Interviewer: The target is a MaoC-like domain-containing protein from Lactobacillales: MENAKPRSMFGLLGTFSFSLTDLQKYQEFSKDKNPVHNTGVVFGIQLMARIEGLIERKLNLNVTGKYTYYFLEKVMVGEEISVYLSDNQQFEVWSFNKKIGEGVFEHE

The starting design is a 67-residue minibinder: NPRRFKRVTITLTKGERQVTATVSVPLDEGVPVSEIIFMVGKEPAKKGLSAEDSSSAEAIIEIVEEN

In silico complex, binder last:
Amino acid sequence: MENAKPRSMFGLLGTFSFSLTDLQKYQEFSKDKNPVHNTGVVFGIQLMARIEGLIERKLNLNVTGKYTYYFLEKVMVGEEISVYLSDNQQFEVWSFNKKIGEGVFEHE
Amino acid sequence: NPRRFKRVTITLTKGERQVTATVSVPLDEGVPVSEIIFMVGKEPAKKGLSAEDSSSAEAIIEIVEEN
């Protein structure tokens, strides 16, 4: 973690949130019956799919590449999720004042 | 080359457990990568590996075009 780089060094790429209906649809599709999601915890793969879609759409990228993502904290239905991008290669994912994940992507 | 494919591979690592899964779809169907990631996510769930309830999980997603 770089103590000298406040969040303002990263540009806001976009925001989104998940509804209970979003979780229910994914739960039916995936057959993932992990009871932690009954309390409104967002599915990690569902989150990753939304993050990839946001980055691809906002940057108009050729979709050949690699994403590495580290899950740091869970996020709940209704919480606003913000994706910040530093230089097209690093991103951070936040909910309010909680960093819920971070990663890098490599576009070819 | 009448058909080209988009291949998405997810490697999900949580502690000592790791699952790798791959889905390929034809490029001419216009399926967004986010939907392909969604499809690939069924395999970790089948194997009981979930990242969202733990702070020690890592996902690597590779997206390639192939002939």

How does it sit?

Designer: Its first helix lies against target helices, near Tyr26, Phe29 and Ala49. A loop reaches target His37, and its third strand pairs with the target's backbone from Gly65 to Phe71. All structures and changes in binding here are computed, not measured.

Interviewer: The first trial is Phe38Ala + Ala45Leu, in the binder's helix. Phe38 rests on target Tyr26 and Phe29, and Ala45 on Asp32. What happens?

Designer: Predicted binding is about the same, so the start remains the current lead. Leu45 meets target Tyr26, Ser30 and Phe43, perhaps offsetting the lost ring.

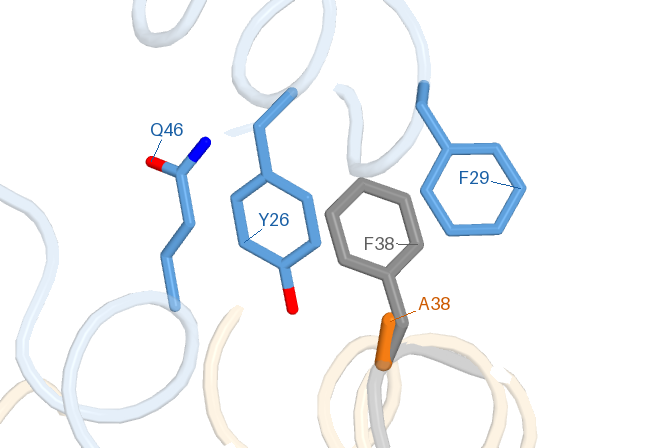
Phe38Ala near target Tyr26 and Phe29, with the old side chain gray, the new one orange and target residues blue. Only one of the repeated predictions is pictured each time, with dashes for its possible hydrogen bonds; only those that persist from model to model count as bonds in the text.

Interviewer: And Ser34Ile? This helix serine touches target Ala49, and its backbone hydrogen-bonds to target Glu52.

Designer: It is predicted to impair binding severely. No reliable pose emerges; a branched side chain may be too bulky here.

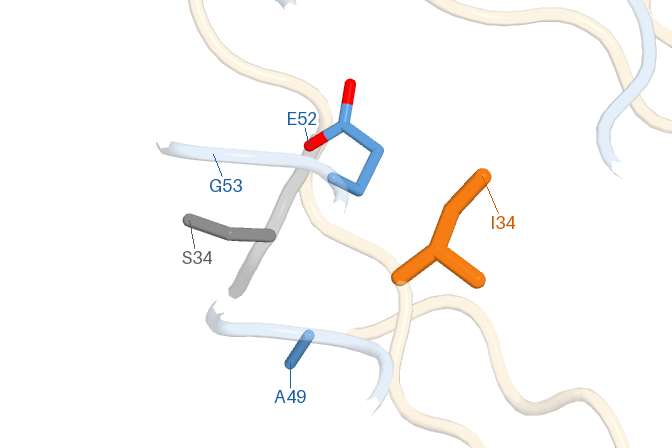
Ser34Ile overlaid on the earlier pose, near target Ala49, Glu52 and Gly53.

Interviewer: What about Ala45Val + Ala59Asp? Ala45 touches target Asp32, while Ala59, in the third strand, pairs with target Tyr69 and contacts Phe71.

Designer: The pair is predicted to impair binding greatly, leaving the binder's placement uncertain. Burying aspartate's charge could be responsible, but neither edit is tested alone.

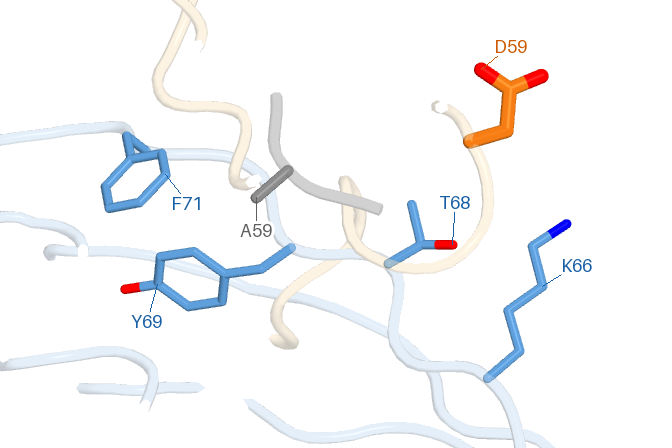
Ala59Asp overlaid on the earlier pose, near target Tyr69 and Phe71.

Interviewer: Phe38Leu replaces the ring lying on target Tyr26 and Phe29. How does it fare?

Designer: It is predicted to improve binding greatly and becomes the current lead. Leu38 keeps target Tyr26, adds a backbone hydrogen bond to it, and reaches Gln46 and Ala49. Leucine probably fits this recess better than a flat ring, with reach that alanine lacks.

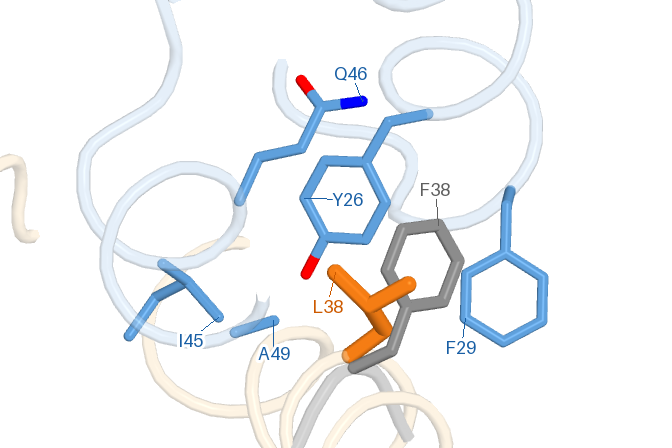
Phe38Leu among target Tyr26, Phe29, Gln46 and Ala49.

Interviewer: Next is Ile10Asp + Ala57Lys. Ile10, in the first strand, contacts target Ile45; Ala57, in the third, pairs with and leans on target Phe71.

Designer: This is predicted to impair binding sharply, with no dependable pose. Both edits put charges against hydrophobic groups, a plausible cause.

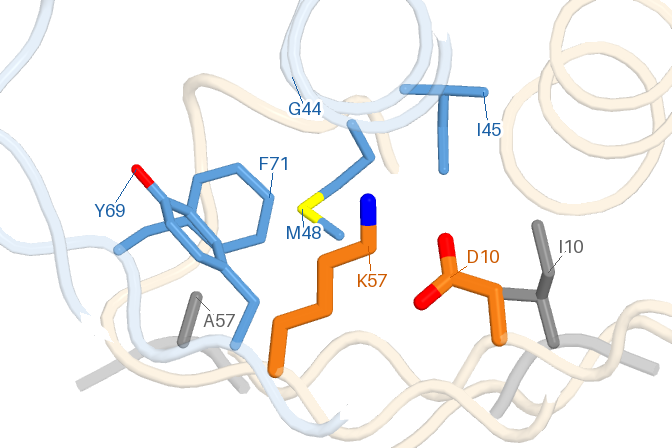
Ile10Asp + Ala57Lys overlaid on the earlier pose, near target Ile45 and Phe71.

Interviewer: And Glu52Met + Glu58Phe? The binder's loop Glu52 hydrogen-bonds to target His37, Gly44 and Lys74, and its strand Glu58 to target Tyr70.

Designer: Predicted binding hardly changes. Met52 only grazes target Phe71, while Phe58 rests on Tyr70. New contacts, including binder Ser50 bonding to target Asp32, may compensate for the lost bonds.

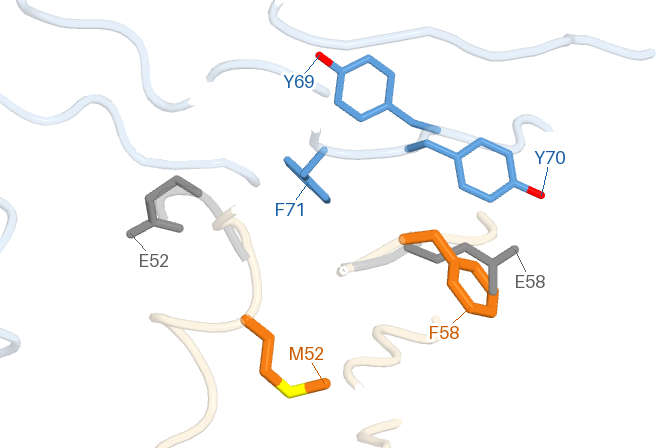
Glu52Met + Glu58Phe near target Tyr70 and Phe71, with the old binder overlaid on the new pose.

Interviewer: What of Leu38Phe + Lys42Phe, in the helix? Leu38 sits against target Tyr26, Gln46 and Ala49, and Lys42 against Phe29.

Designer: Together they are predicted to impair binding heavily. Phe38 regains target Phe29 but loses Ala49, and Phe42 meets Tyr26 and Ser30. That fits a preference for leucine at 38, though Phe42 may contribute.

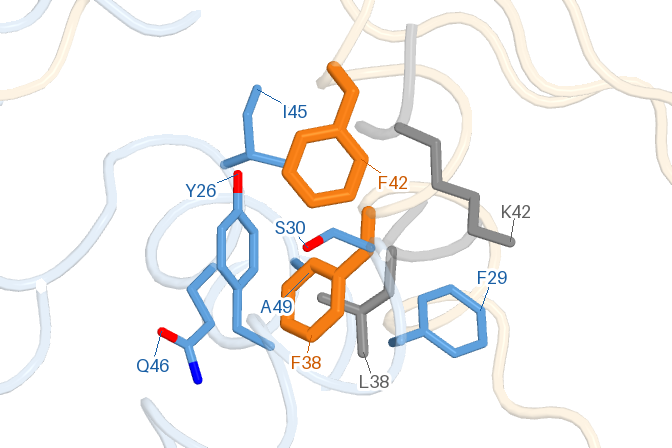
Leu38Phe + Lys42Phe near target Tyr26, Phe29 and Ser30.

Interviewer: Ile37Tyr changes a helix residue touching target Ala49 and Glu52. The result?

Designer: It is predicted to impair binding. Tyr37 adds target Ile45 and Met48 and hydrogen-bonds to target Glu52, but binder Ser34 loses its bond and Leu38 loses target Ala49. The ring seems to disturb its neighbours.

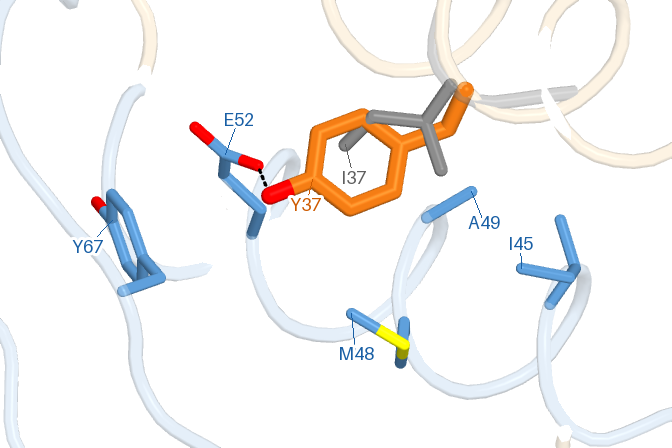
Ile37Tyr near target Ile45, Met48, Ala49 and Glu52.

Interviewer: How about Ser34Asn + Ala59Tyr? Ser34 contacts target Ala49 and Glu52, and Ala59 pairs with target Tyr69.

Designer: Binding is predicted to stay level. Asn34 keeps serine's contacts, and Tyr59 reaches target Gly44, Ile45 and Met48. Losses elsewhere, including binder Ala57's packing against target Phe71, may cancel any gain.

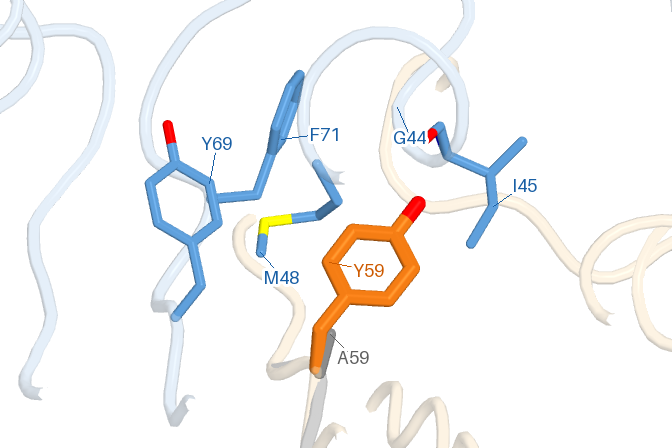
Ala59Tyr near target Gly44, Ile45, Met48 and Tyr69.

Interviewer: And Lys42Met + Ser54Val? Lys42 lies on target Phe29; Ser54, in the loop, brushes target Phe71 and Leu72.

Designer: There is little predicted change in binding. The pose shifts, with Met42 on target Phe29 and Ser30 and Val54 on Phe71. Binder Ala45 and Ala51 lose contacts, suggesting an even trade.

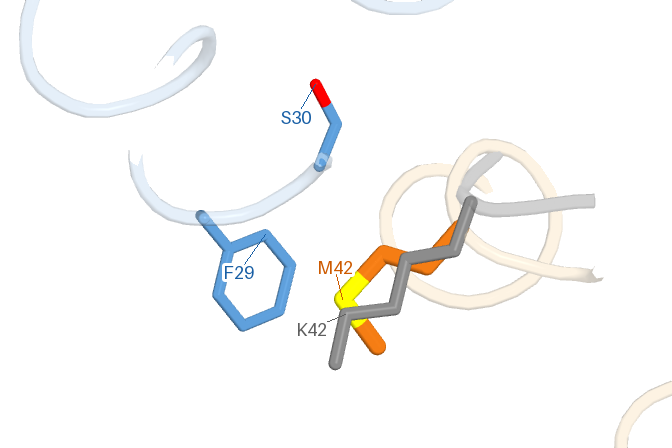
Lys42Met beside target Phe29 and Ser30.

Interviewer: What does Ser54Ile do alone, at that same light contact?

Designer: Predicted binding is again similar, so the current lead still carries only Phe38Leu. In a shifted pose, Ile54 meets target Phe71 as binder Ala51 leaves it, apparently just exchanging contacts.

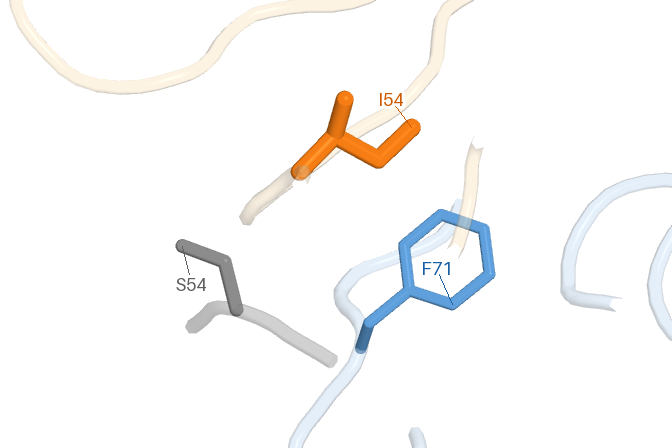
Ser54Ile beside target Phe71, with the old binder overlaid on the new pose.

Interviewer: Now Ile61Asp + Ile63Lys, in the third strand. Ile61 touches target Met48, and Ile63 touches target Val63, Thr64 and Tyr67.

Designer: These edits are predicted to impair binding drastically, and no convincing pose forms. Charges probably suit this largely hydrophobic surface poorly, though their effects cannot be separated.

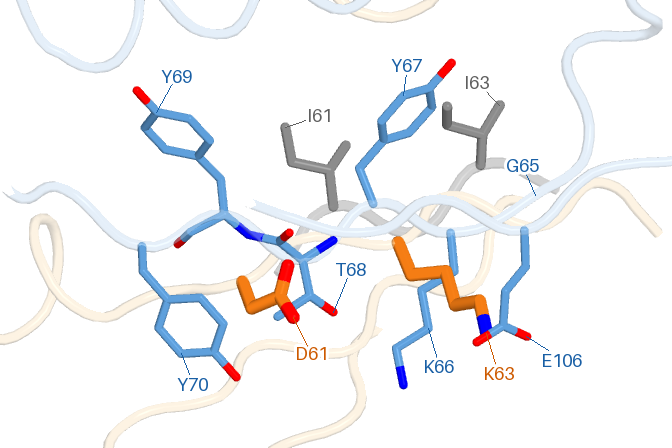
Ile61Asp + Ile63Lys overlaid on the earlier pose, along target Gly65 to Tyr70.

Interviewer: And Val33Tyr + Ser56Val? Val33, in the helix, meets target Glu52 and Val63; Ser56, in the third strand, has no consistent partner.

Designer: The pair is predicted to improve binding and joins Phe38Leu in the current lead. Tyr33 only skims the target, while Val56 rests on target Tyr70. The pose shifts, bringing binder Ile37 onto target Tyr67 and Leu38 onto Ile45. Valine's liking for strands or the new seating may help, but neither edit is isolated.

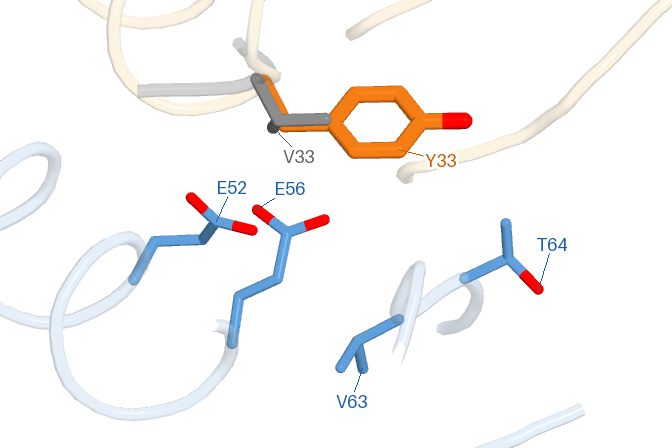
Val33Tyr near target Glu52, Glu56, Val63 and Thr64.

Interviewer: What about Gly41Lys + Ala45Lys, in the helix? Gly41 lightly touches target Tyr26 and Ile45, and Ala45 grazes Asp32.

Designer: They are predicted to impair binding severely. Neither lysine finds a stable contact, and the binder moves, taking Ile37 off target Ala49 and Glu52. There may be no room for long, charged side chains.

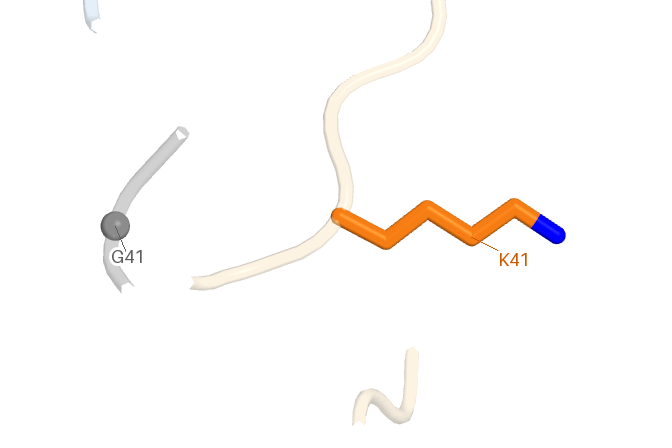
Gly41Lys, with the old binder overlaid on the new pose and no target residue close enough to draw.

Interviewer: Ser50Glu + Glu52Arg changes the loop. Ser50 brushes target Asp32 and Asn34; binder Glu52 bonds to target His37, Gly44 and Lys74, near the like-charged Asp32. What follows?

Designer: This trial is predicted to impair binding. Arg52 loses those hydrogen bonds, and Glu50 bonds to target Asn34 but brings its own charge near Asp32. Either could matter, although the earlier Met52 variant lost those bonds without a net penalty.

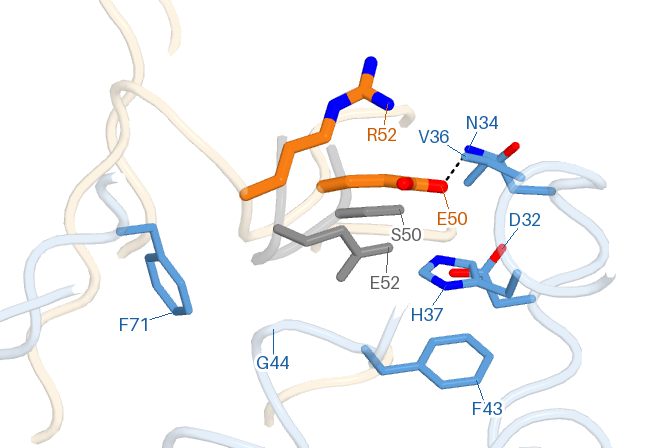
Ser50Glu + Glu52Arg near target Asp32, Asn34 and His37.

Interviewer: And Pro44Leu + Ile61Phe? Pro44, in the helix, has no lasting contact. Ile61 now touches target Val63 and Thr64 and pairs with Gly65.

Designer: The combination is predicted to improve binding, and both edits enter the current lead. Phe61 keeps those contacts and adds target Glu52 and Tyr67; Leu44 just reaches target Ile45. Broader packing, a helix relieved of proline, or both could explain it.

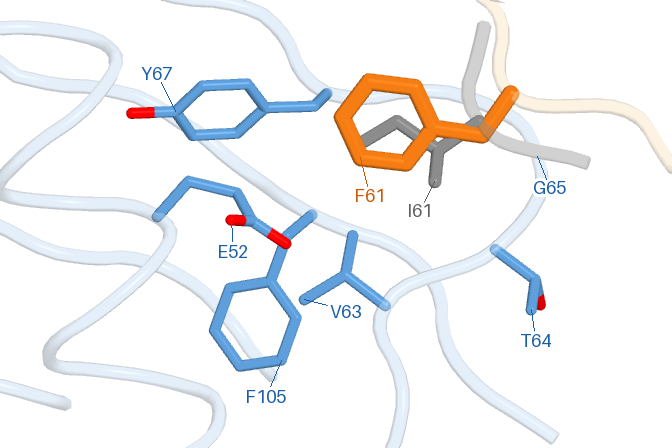
Ile61Phe among target Glu52, Val63, Thr64 and Tyr67.

Interviewer: What about Ala59His? That alanine now pairs with and rests against target Tyr67.

Designer: It is predicted to impair binding. His59 adds target Met48 and a hydrogen bond to target Glu52, but binder Ser34 loses its bond there and Ile37 loses target Tyr67. Histidine may compete with the helix in this pose; size alone seems insufficient, since the earlier Tyr59 variant held level.

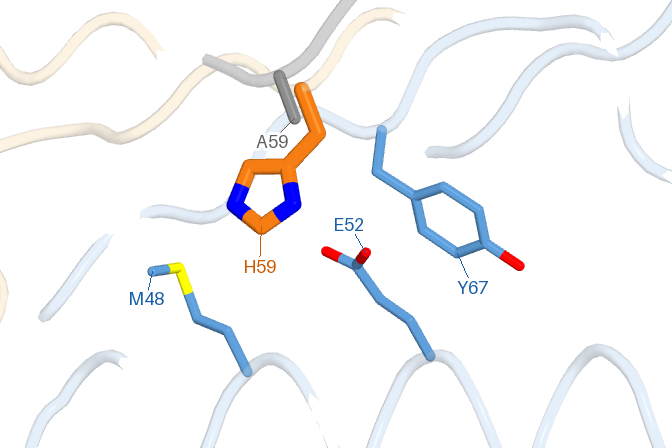
Ala59His near target Met48, Glu52 and Tyr67.

Interviewer: Which design ranks highest overall?

Designer: The one with Val33Tyr + Phe38Leu + Pro44Leu + Ser56Val + Ile61Phe, predicted to improve binding greatly over the start: NPRRFKRVTITLTKGERQVTATVSVPLDEGVPYSEIILMVGKELAKKGLSAEDSSVAEAIFEIVEEN

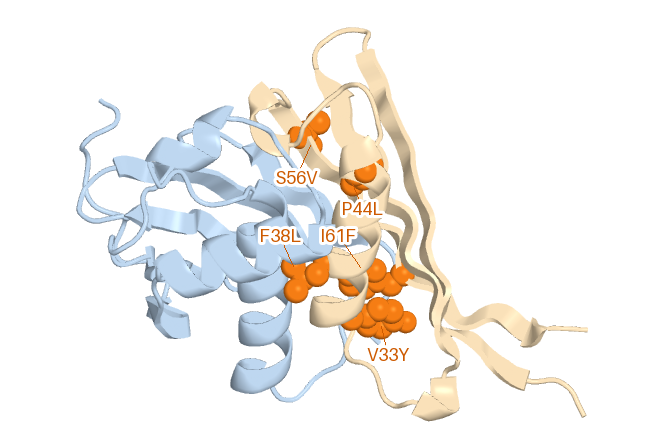
The final complex, with the target pale blue, the binder pale orange and side chains that differ from the start as orange spheres.

Interviewer: What does this target want from a binder?

Designer: The predictions favor a closely packed helix beside a strand paired with target Gly65 to Phe71, an interface modelled with confidence. On the helix, they favor small Ser34 and aliphatic Ile37 and Leu38 around target Ala49, with Leu38 the best-supported choice. On the strand, they favor Val56 against target Tyr70, alanines at 57 and 59, and aromatic Phe61 against target Val63 and Tyr67, though Val56 and Phe61 each arrive with another edit. The loop's Glu52 bonds to target His37 but appears replaceable in some settings.

They disfavor isoleucine at binder position 34, rings at 37 and 38, histidine at 59, and new charges on the contacting faces of the helix and strands. Extra contacts seem to offer little when neighbouring residues lose theirs.